A tryptophan on one of its helices, with a tyrosine on a nearby loop, marks the site considered here on a MerR family DNA-binding transcriptional regulator from a Myxococcales bacterium. The binder is a 119-residue nanobody. All structures here are computed, and every verdict on binding comes from judging those modelled interfaces, not from measurement.

Target sequence: MANSDSPKLTLDLDEAPRWITTAEAAQIARVTVRTVRRWISVGYIRASKPAGGRVLIDRDSLRAFIEDSAA

Starting nanobody: QVQLAETGGGLVQPGGARTLSCAASESISRFFLMGWYRQAPGKPRELVAEILRRGRTVYGDSLKGRFTISRDNAANTVNLQMNNLAPEDTALYYCNAFVFTSRGSDEYWGQGTQVTVSS

In silico complex, binder last:
Amino acid sequence: MANSDSPKLTLDLDEAPRWITTAEAAQIARVTVRTVRRWISVGYIRASKPAGGRVLIDRDSLRAFIEDSAA
Amino acid sequence: QVQLAETGGGLVQPGGARTLSCAASESISRFFLMGWYRQAPGKPRELVAEILRRGRTVYGDSLKGRFTISRDNAANTVNLQMNNLAPEDTALYYCNAFVFTSRGSDEYWGQGTQVTVSS
Repeated sequence: MANSDSPKLTLDLDEAPRWITTAEAAQIARVTVRTVRRWISVGYIRASKPAGGRVLIDRDSLRAFIEDSAA
Repeated sequence: QVQLAETGGGLVQPGGARTLSCAASESISRFFLMGWYRQAPGKPRELVAEILRRGRTVYGDSLKGRFTISRDNAANTVNLQMNNLAPEDTALYYCNAFVFTSRGSDEYWGQGTQVTVSS
């Protein structure tokens, strides 16, 4: 997988925490945070927001959304 | 690199219908998400419709079921059927697509096609 100019995050979805921030998801998917938020709002990827906390994204749902379309 | 080309724009009378097509330079089966956005002068760009590879569709809130997105694998296009058009639908309509690559995901936009609904 390509990771020529980035941290290893885009190649290492399996090594990321189960729950990641919107900024981390954007970095992994190489899209803007606004795009990630839109994907959450339309239900393409799963997110959770603990009371008083920030939005966290299910990393496995992000993988499924981006990679599942190859099959 | 992917190129997207919109066709089907033009002038239409209120109550009319129009189909927009987005042709891609590569097979549309490579895109995990394709869709249409529009932007009227002085307004932010807004989602019109999008379709996942497996056929799930999502529409913008303001369309009231008047628009339908579909994928035509034989023609290699993603199409937007617009019915019962009104002056508020006047906008520049953009095709948008995402592909997953070894470097992450890549987002592509067409140059847009103008739809003008005259009174």

Numbering runs sequentially along each chain, not by an antibody scheme. Every mutation is in the binder, and each mutant is built from and compared with the baseline, the best design up to that point.

Q: Arg53 in CDR2 rests against the target's Ser69 and hydrogen-bonds to its backbone. What does R53L do?

A: Predicted affinity is lower, and the model cannot place the binder reliably. Leucine has no side-chain donor, so the missing hydrogen bond is a likely cause.

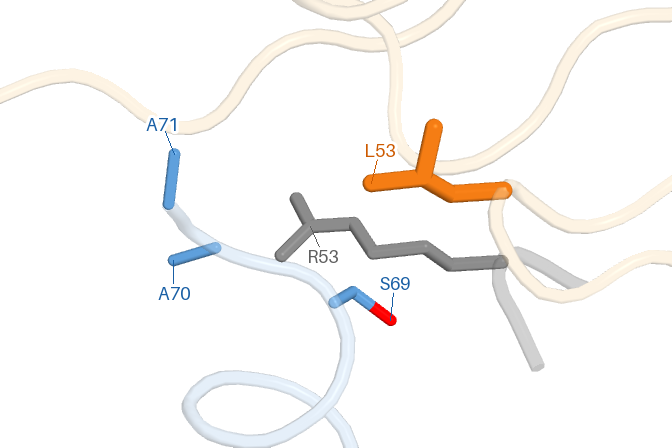
R53L near target Ser69, Ala70 and Ala71, with the old side chain gray, the new one orange and target residues blue. Here and below, any dashes link polar atoms that lie close in one sampled model; the text goes by what most predictions agree on, which may be fewer bonds.

Q: Leu33 in CDR1 packs against the target's Trp39 and Tyr44. How does L33I fare?

A: It is predicted to boost binding and becomes the baseline. Ile33 only grazes target Trp39, Tyr44 and Phe65, but the binder shifts. Its Phe100 reaches target Trp39, Ser102 hydrogen-bonds to target Arg30, and Glu107 pairs with target Arg38, while the salt bridge from Arg54 to target Asp68 is among the losses. The benefit seems to come from this reseating.

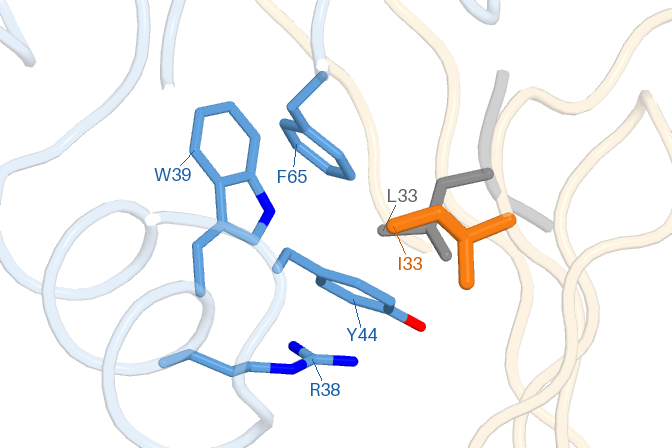
L33I beside target Arg38, Trp39, Tyr44 and Phe65.

Q: Leu52 in CDR2 lies against the target's Tyr44. What follows from L52N?

A: Predicted binding is sharply reduced, with no dependable pose. A polar amide is probably a poor substitute for a hydrocarbon against the tyrosine ring.

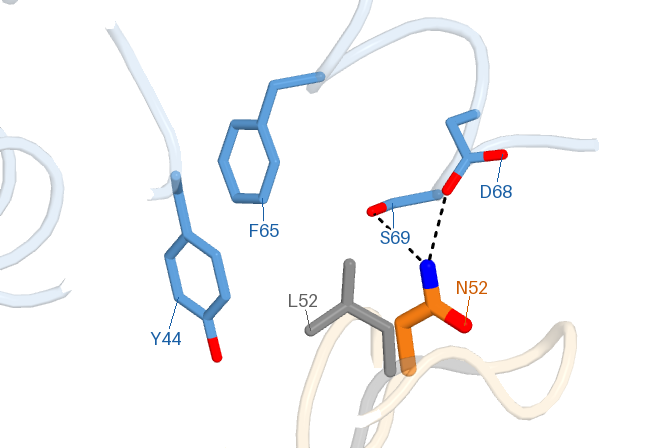
L52N with target Tyr44, Phe65, Asp68 and Ser69.

Q: Phe100 in CDR3 contacts the target's Trp39 and Ile66. What is the effect of F100V?

A: The mutation is predicted to be very damaging, and the docking becomes uncertain. Valine stays hydrophobic but presumably lacks the reach and flat face to span both residues.

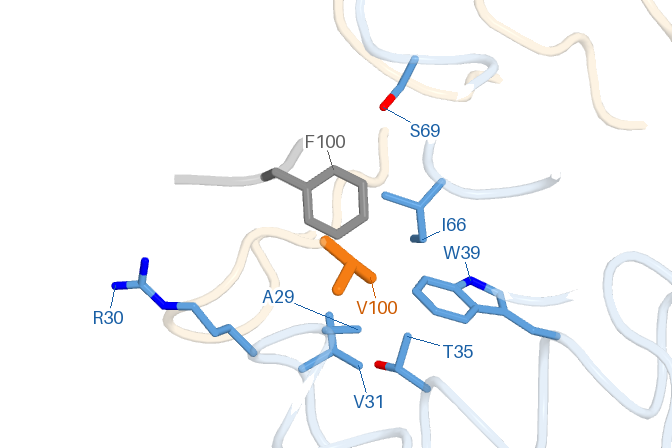
F100V overlaid on the baseline pose, near target Trp39 and Ile66.

Q: The binder's Ile33 lightly touches the target's Trp39, Tyr44 and Phe65. What happens with I33F?

A: Predicted affinity is much lower, and no convincing complex emerges. Since leucine and isoleucine both fit, a ring may be too bulky for the space among these aromatics.

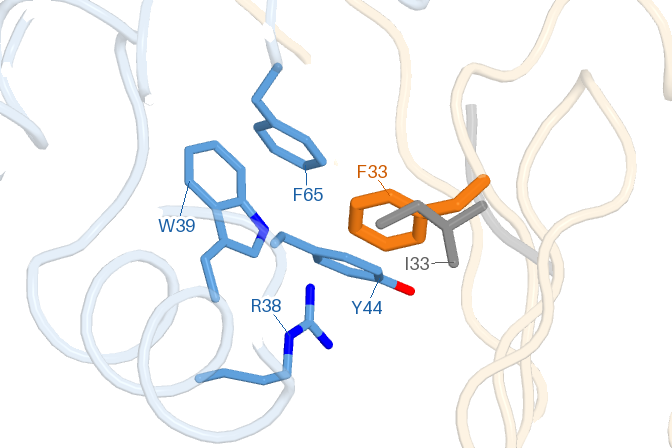
I33F among target Arg38, Trp39, Tyr44 and Phe65.

Q: Phe32 in CDR1 packs against target Phe65 and Ser69. In CDR2, Glu50 hydrogen-bonds to target Tyr44, and Arg56 to the backbone of target Gly43. How does F32S+E50R+R56G compare?

A: The set is computed to be highly unfavorable, leaving the pose unresolved. It removes a ring and an arginine donor, and reverses a charge near target Arg38. Any of these could be responsible.

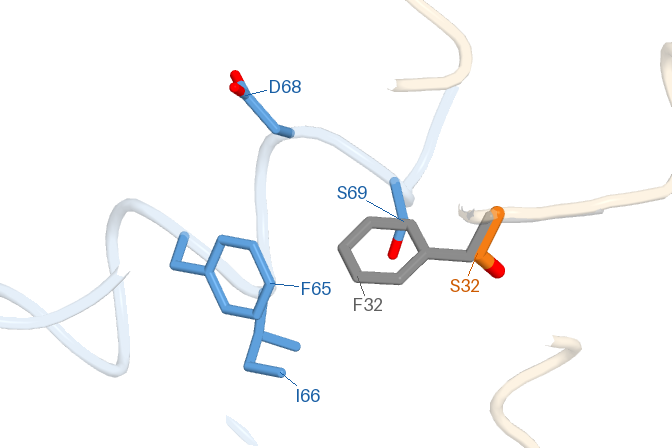
F32S, overlaid on the baseline pose, with target Phe65, Ile66, Asp68 and Ser69.

Q: Binder Phe32 meets target Phe65 and Ser69, Val58 in CDR2 covers target Val42 and Tyr44, and Glu107 in CDR3 pairs with target Arg38. What about F32W+V58L+E107Y?

A: This mutant is predicted to diminish binding and has no trustworthy placement. Two packing residues grow and a salt bridge loses its acid, so crowding and lost charge pairing are both plausible.

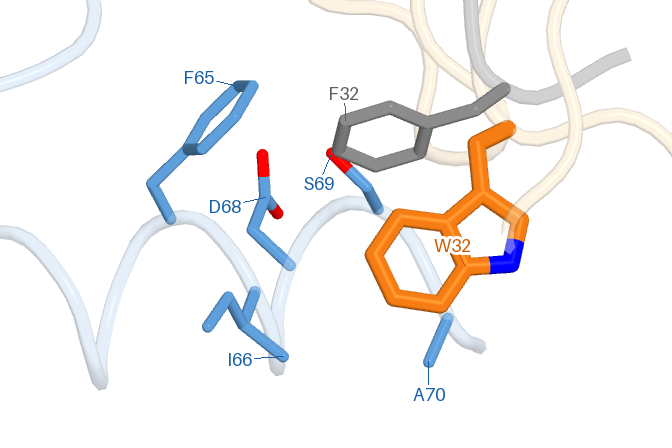
F32W near target Phe65, Ile66, Asp68 and Ser69.

Q: Binder Val58 sits on target Val42 and Tyr44, Phe100 on target Trp39 and Ile66, and Ser105 in CDR3 brushes target Arg30 and Val31. What does V58F+F100Y+S105F give?

A: Predicted binding is greatly reduced, and the model settles on no clear arrangement. All three side chains grow, which may overfill the interface, though their effects cannot be separated.

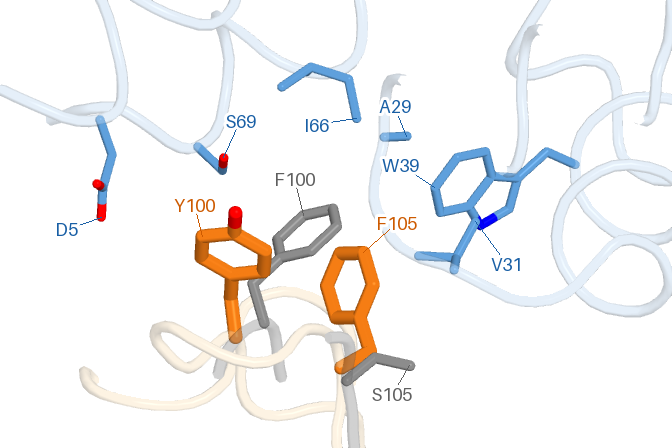
S105F and F100Y, overlaid on the baseline pose, with target Ala29, Val31, Trp39 and Ile66.

Q: The binder's own Arg30, in CDR1, makes no lasting contact with the target. What comes of R30S?

A: Predicted affinity is higher, and the mutation is carried forward. Ser30 also stays clear of the target, and binder Tyr37 loses a hydrogen bond to target Arg38. The contacts do not explain the gain.

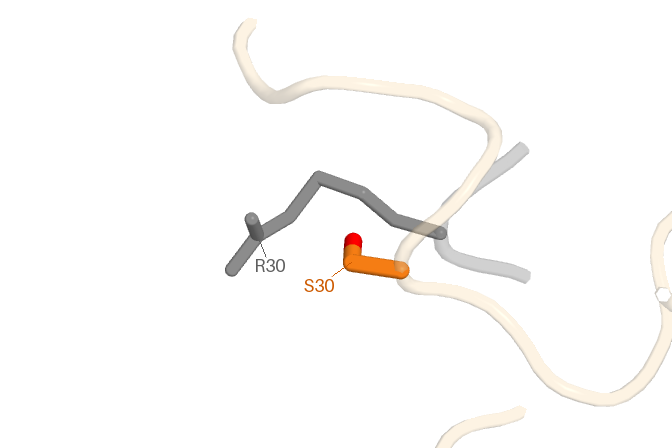
R30S, with no target residue close enough to draw.

Q: Binder Val58 contacts target Val42 and Tyr44, Val99 in CDR3 has no steady partner, and Ser105 skims target Arg30 and Val31. How does V58P+V99R+S105G turn out?

A: The trio is predicted to be advantageous and forms the next baseline. Pro58 keeps both contacts, Arg99 remains unpartnered, and Gly105 makes a backbone-to-backbone hydrogen bond with target Arg30. The pose shifts, bringing binder Ile33 against target Tyr44 and Phe65 while some packing elsewhere is lost. Compact proline and flexible glycine may ease the fit, but no single mutation can be credited.

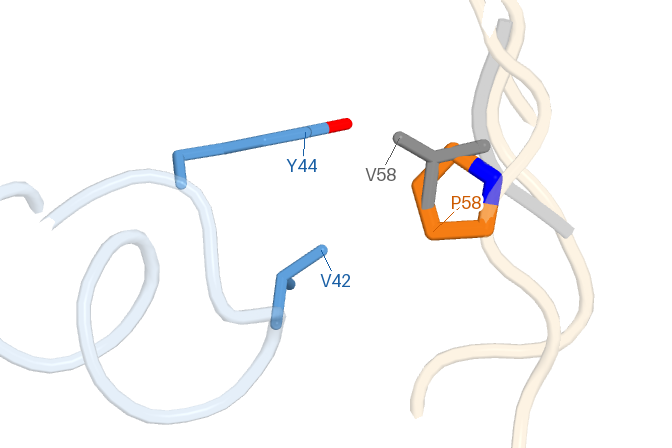
V58P beside target Val42 and Tyr44.

Q: Binder Arg53 bonds to the backbone of target Ser69, and Pro58 rests on target Val42 and Tyr44. What is the result of R53Y+P58Q?

A: The pair is predicted to diminish binding severely, and the binder's position is left in doubt. Losing Arg53 was already costly in R53L, and polar glutamine may also suit the hydrophobic patch poorly.

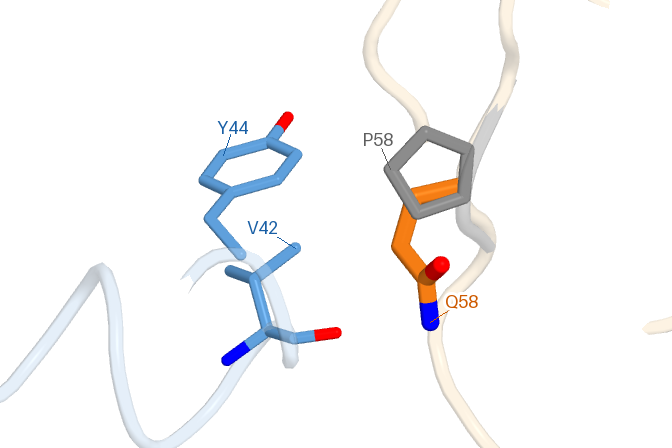
P58Q, overlaid on the baseline pose, with target Val42 and Tyr44.

Q: Arg54 in CDR2 forms a salt bridge with target Asp68 and touches target Ala71, while Pro58 meets target Val42 and Tyr44. Where does R54N+P58Y lead?

A: Predicted affinity is far lower, without a credible docked structure. Asparagine cannot supply the positive charge, and tyrosine may be too large for position 58. Either could account for the drop.

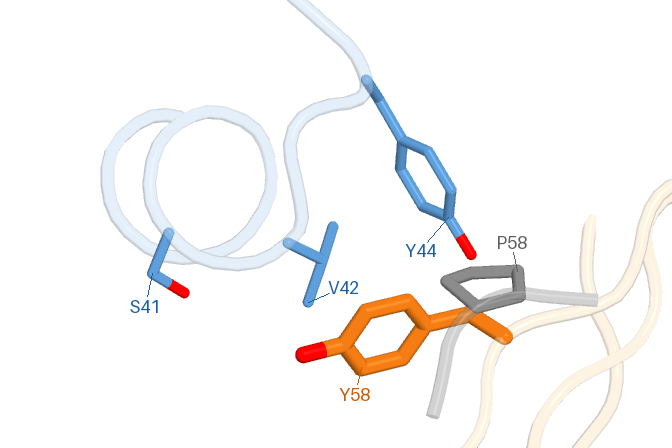
P58Y near target Ser41, Val42 and Tyr44.

Q: In CDR3, Thr101 has no stable target contact and Gly104 just reaches target Ala29 and Arg30. What does T101I+G104K do?

A: Predicted binding is improved, so both mutations join the baseline. Ile101 finds no steady partner, while Lys104 packs against target Arg30, presumably through its hydrocarbon stem. Binder Arg103 gains a salt bridge to target Asp14 and packing on Ile66, although it also nears the like-charged Arg63. A rearranged loop probably repays the losses, which include the hydrogen bond from Gly105 to target Arg30.

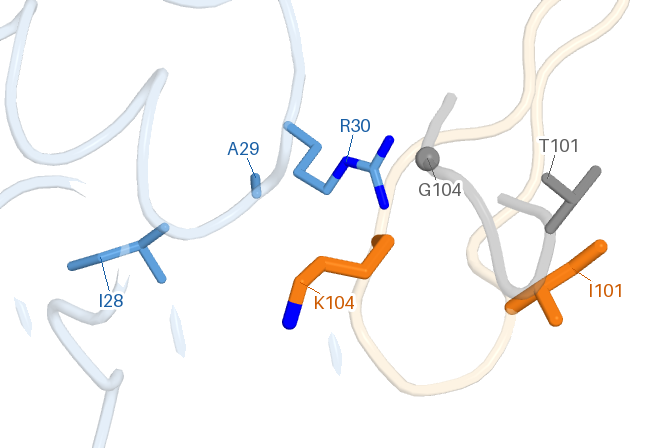
G104K and T101I with target Ile28, Ala29 and Arg30.

Q: Binder Leu52 leans on target Tyr44, and Phe98 in CDR3 on target Val31 and Trp39. How does L52R+F98V perform?

A: It is computed to be strongly unfavorable, and no reliable pose is found. Putting a charge at position 52 echoes the polar L52N, while valine likely leaves the tryptophan less covered. Their shares of the loss are unknown.

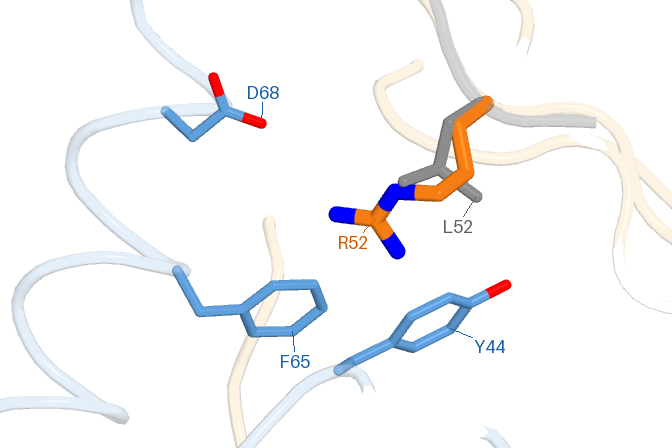
L52R, overlaid on the baseline pose, with target Tyr44, Phe65 and Asp68.

Q: Binder Phe32 contacts target Phe65, Asp68 and Ser69, and Leu52 contacts target Tyr44. Binder Arg103 pairs with target Asp14, beside Ile66 and Arg63. What happens with F32Y+L52G+R103Q?

A: Predicted binding is heavily reduced, and the complex is poorly defined. Stripping away the Leu52 side chain is one suspect, but the lost charge and added hydroxyl may matter too.

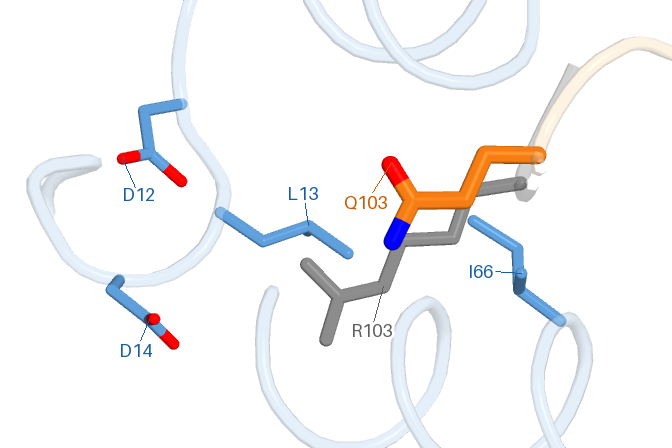
R103Q near target Asp12, Leu13, Asp14 and Ile66.

Q: Binder Lys104 lies along the target's Arg30. What follows from K104W?

A: Predicted affinity is much lower. Trp104 still packs on that arginine, and binder Gly105 regains its hydrogen bond there. However, binder Arg103 loses target Asp14 and Phe100 loses target Phe65, suggesting that the bulky ring draws CDR3 away from more valuable contacts.

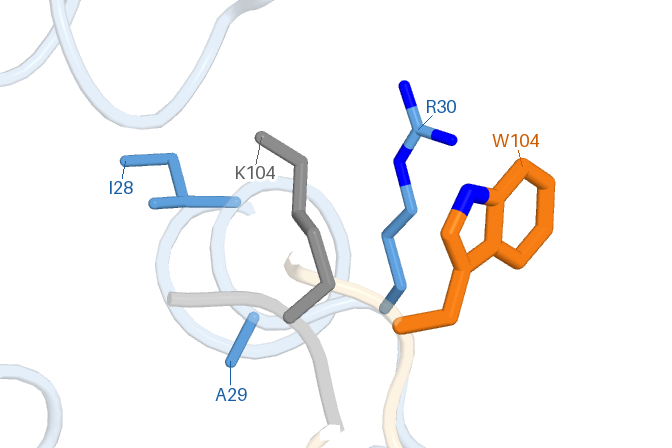
K104W beside target Ile28, Ala29 and Arg30.

Q: Binder Phe100 now spans target Trp39, Phe65, Ile66 and Ser69. What is the effect of F100L?

A: The change is predicted to be severely damaging, with the binding mode left uncertain. Together with F100V, this suggests that hydrophobicity alone falls short and the ring's shape matters.

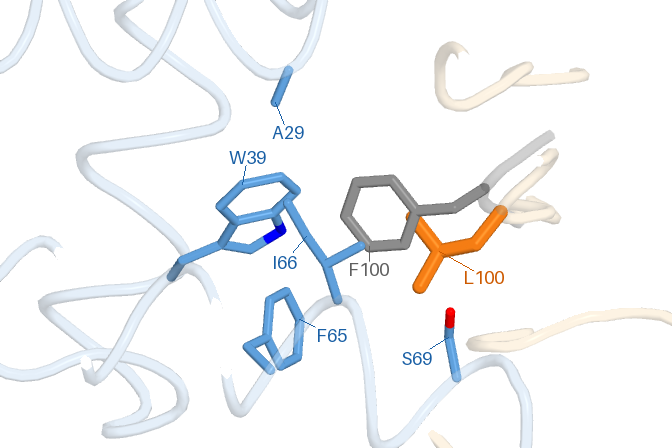
F100L overlaid on the baseline pose, near target Trp39, Phe65, Ile66 and Ser69.

Q: Binder Phe32 packs against target Phe65, Asp68 and Ser69. How does F32L fare?

A: It is computed to be unfavorable. Leu32 keeps target Phe65 and Ser69 but not Asp68, and a new salt bridge from binder Arg103 to target Glu67 does not compensate. Leucine probably covers this helix less fully.

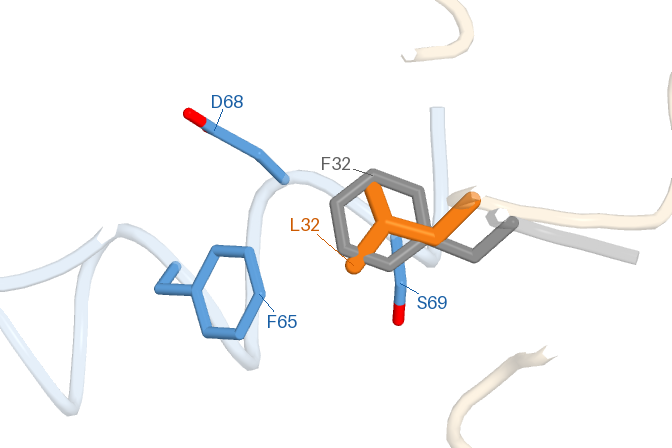
F32L with target Phe65, Asp68 and Ser69.

The best design overall carries R30S+L33I+V58P+V99R+T101I+G104K+S105G. Its predicted binding is far better than that of the starting nanobody, and its interface is modelled with confidence.

Final nanobody: QVQLAETGGGLVQPGGARTLSCAASESISSFFIMGWYRQAPGKPRELVAEILRRGRTPYGDSLKGRFTISRDNAANTVNLQMNNLAPEDTALYYCNAFRFISRKGDEYWGQGTQVTVSS

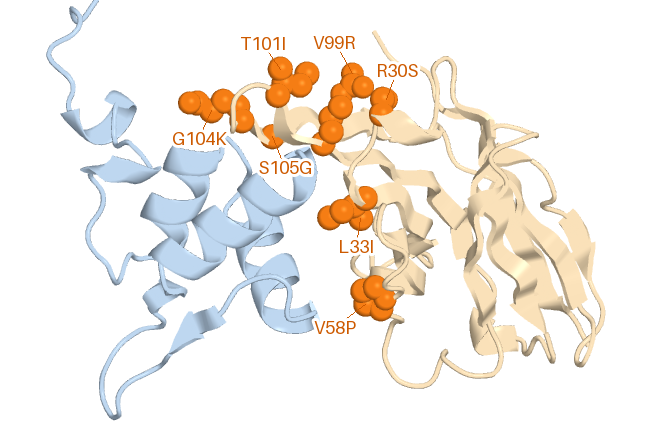
The final complex, with the target pale blue, the binder pale orange and side chains that differ from the start as orange spheres.

The predictions favor a binder that covers the target's Trp39, Tyr44 and Phe65 with closely fitted hydrophobic side chains. Single mutations support phenylalanine at binder positions 100 and 32, isoleucine at 33 and leucine at 52. Phe98 on target Trp39 and compact Pro58 on target Val42 and Tyr44 complete the patch, though these positions were changed only in combination.

Around that patch, the models favor Arg53 bonding to the backbone of target Ser69. With less direct evidence, they favor binder Glu50 and Glu107 facing target Arg38, Arg54 facing target Asp68, and Arg103 facing target Asp14, with Lys104 and Gly105 near target Arg30 and Ala29. They disfavor a polar residue at binder position 52, aliphatic replacements for Phe32 or Phe100, and bulky rings at 33, 104 and probably 58.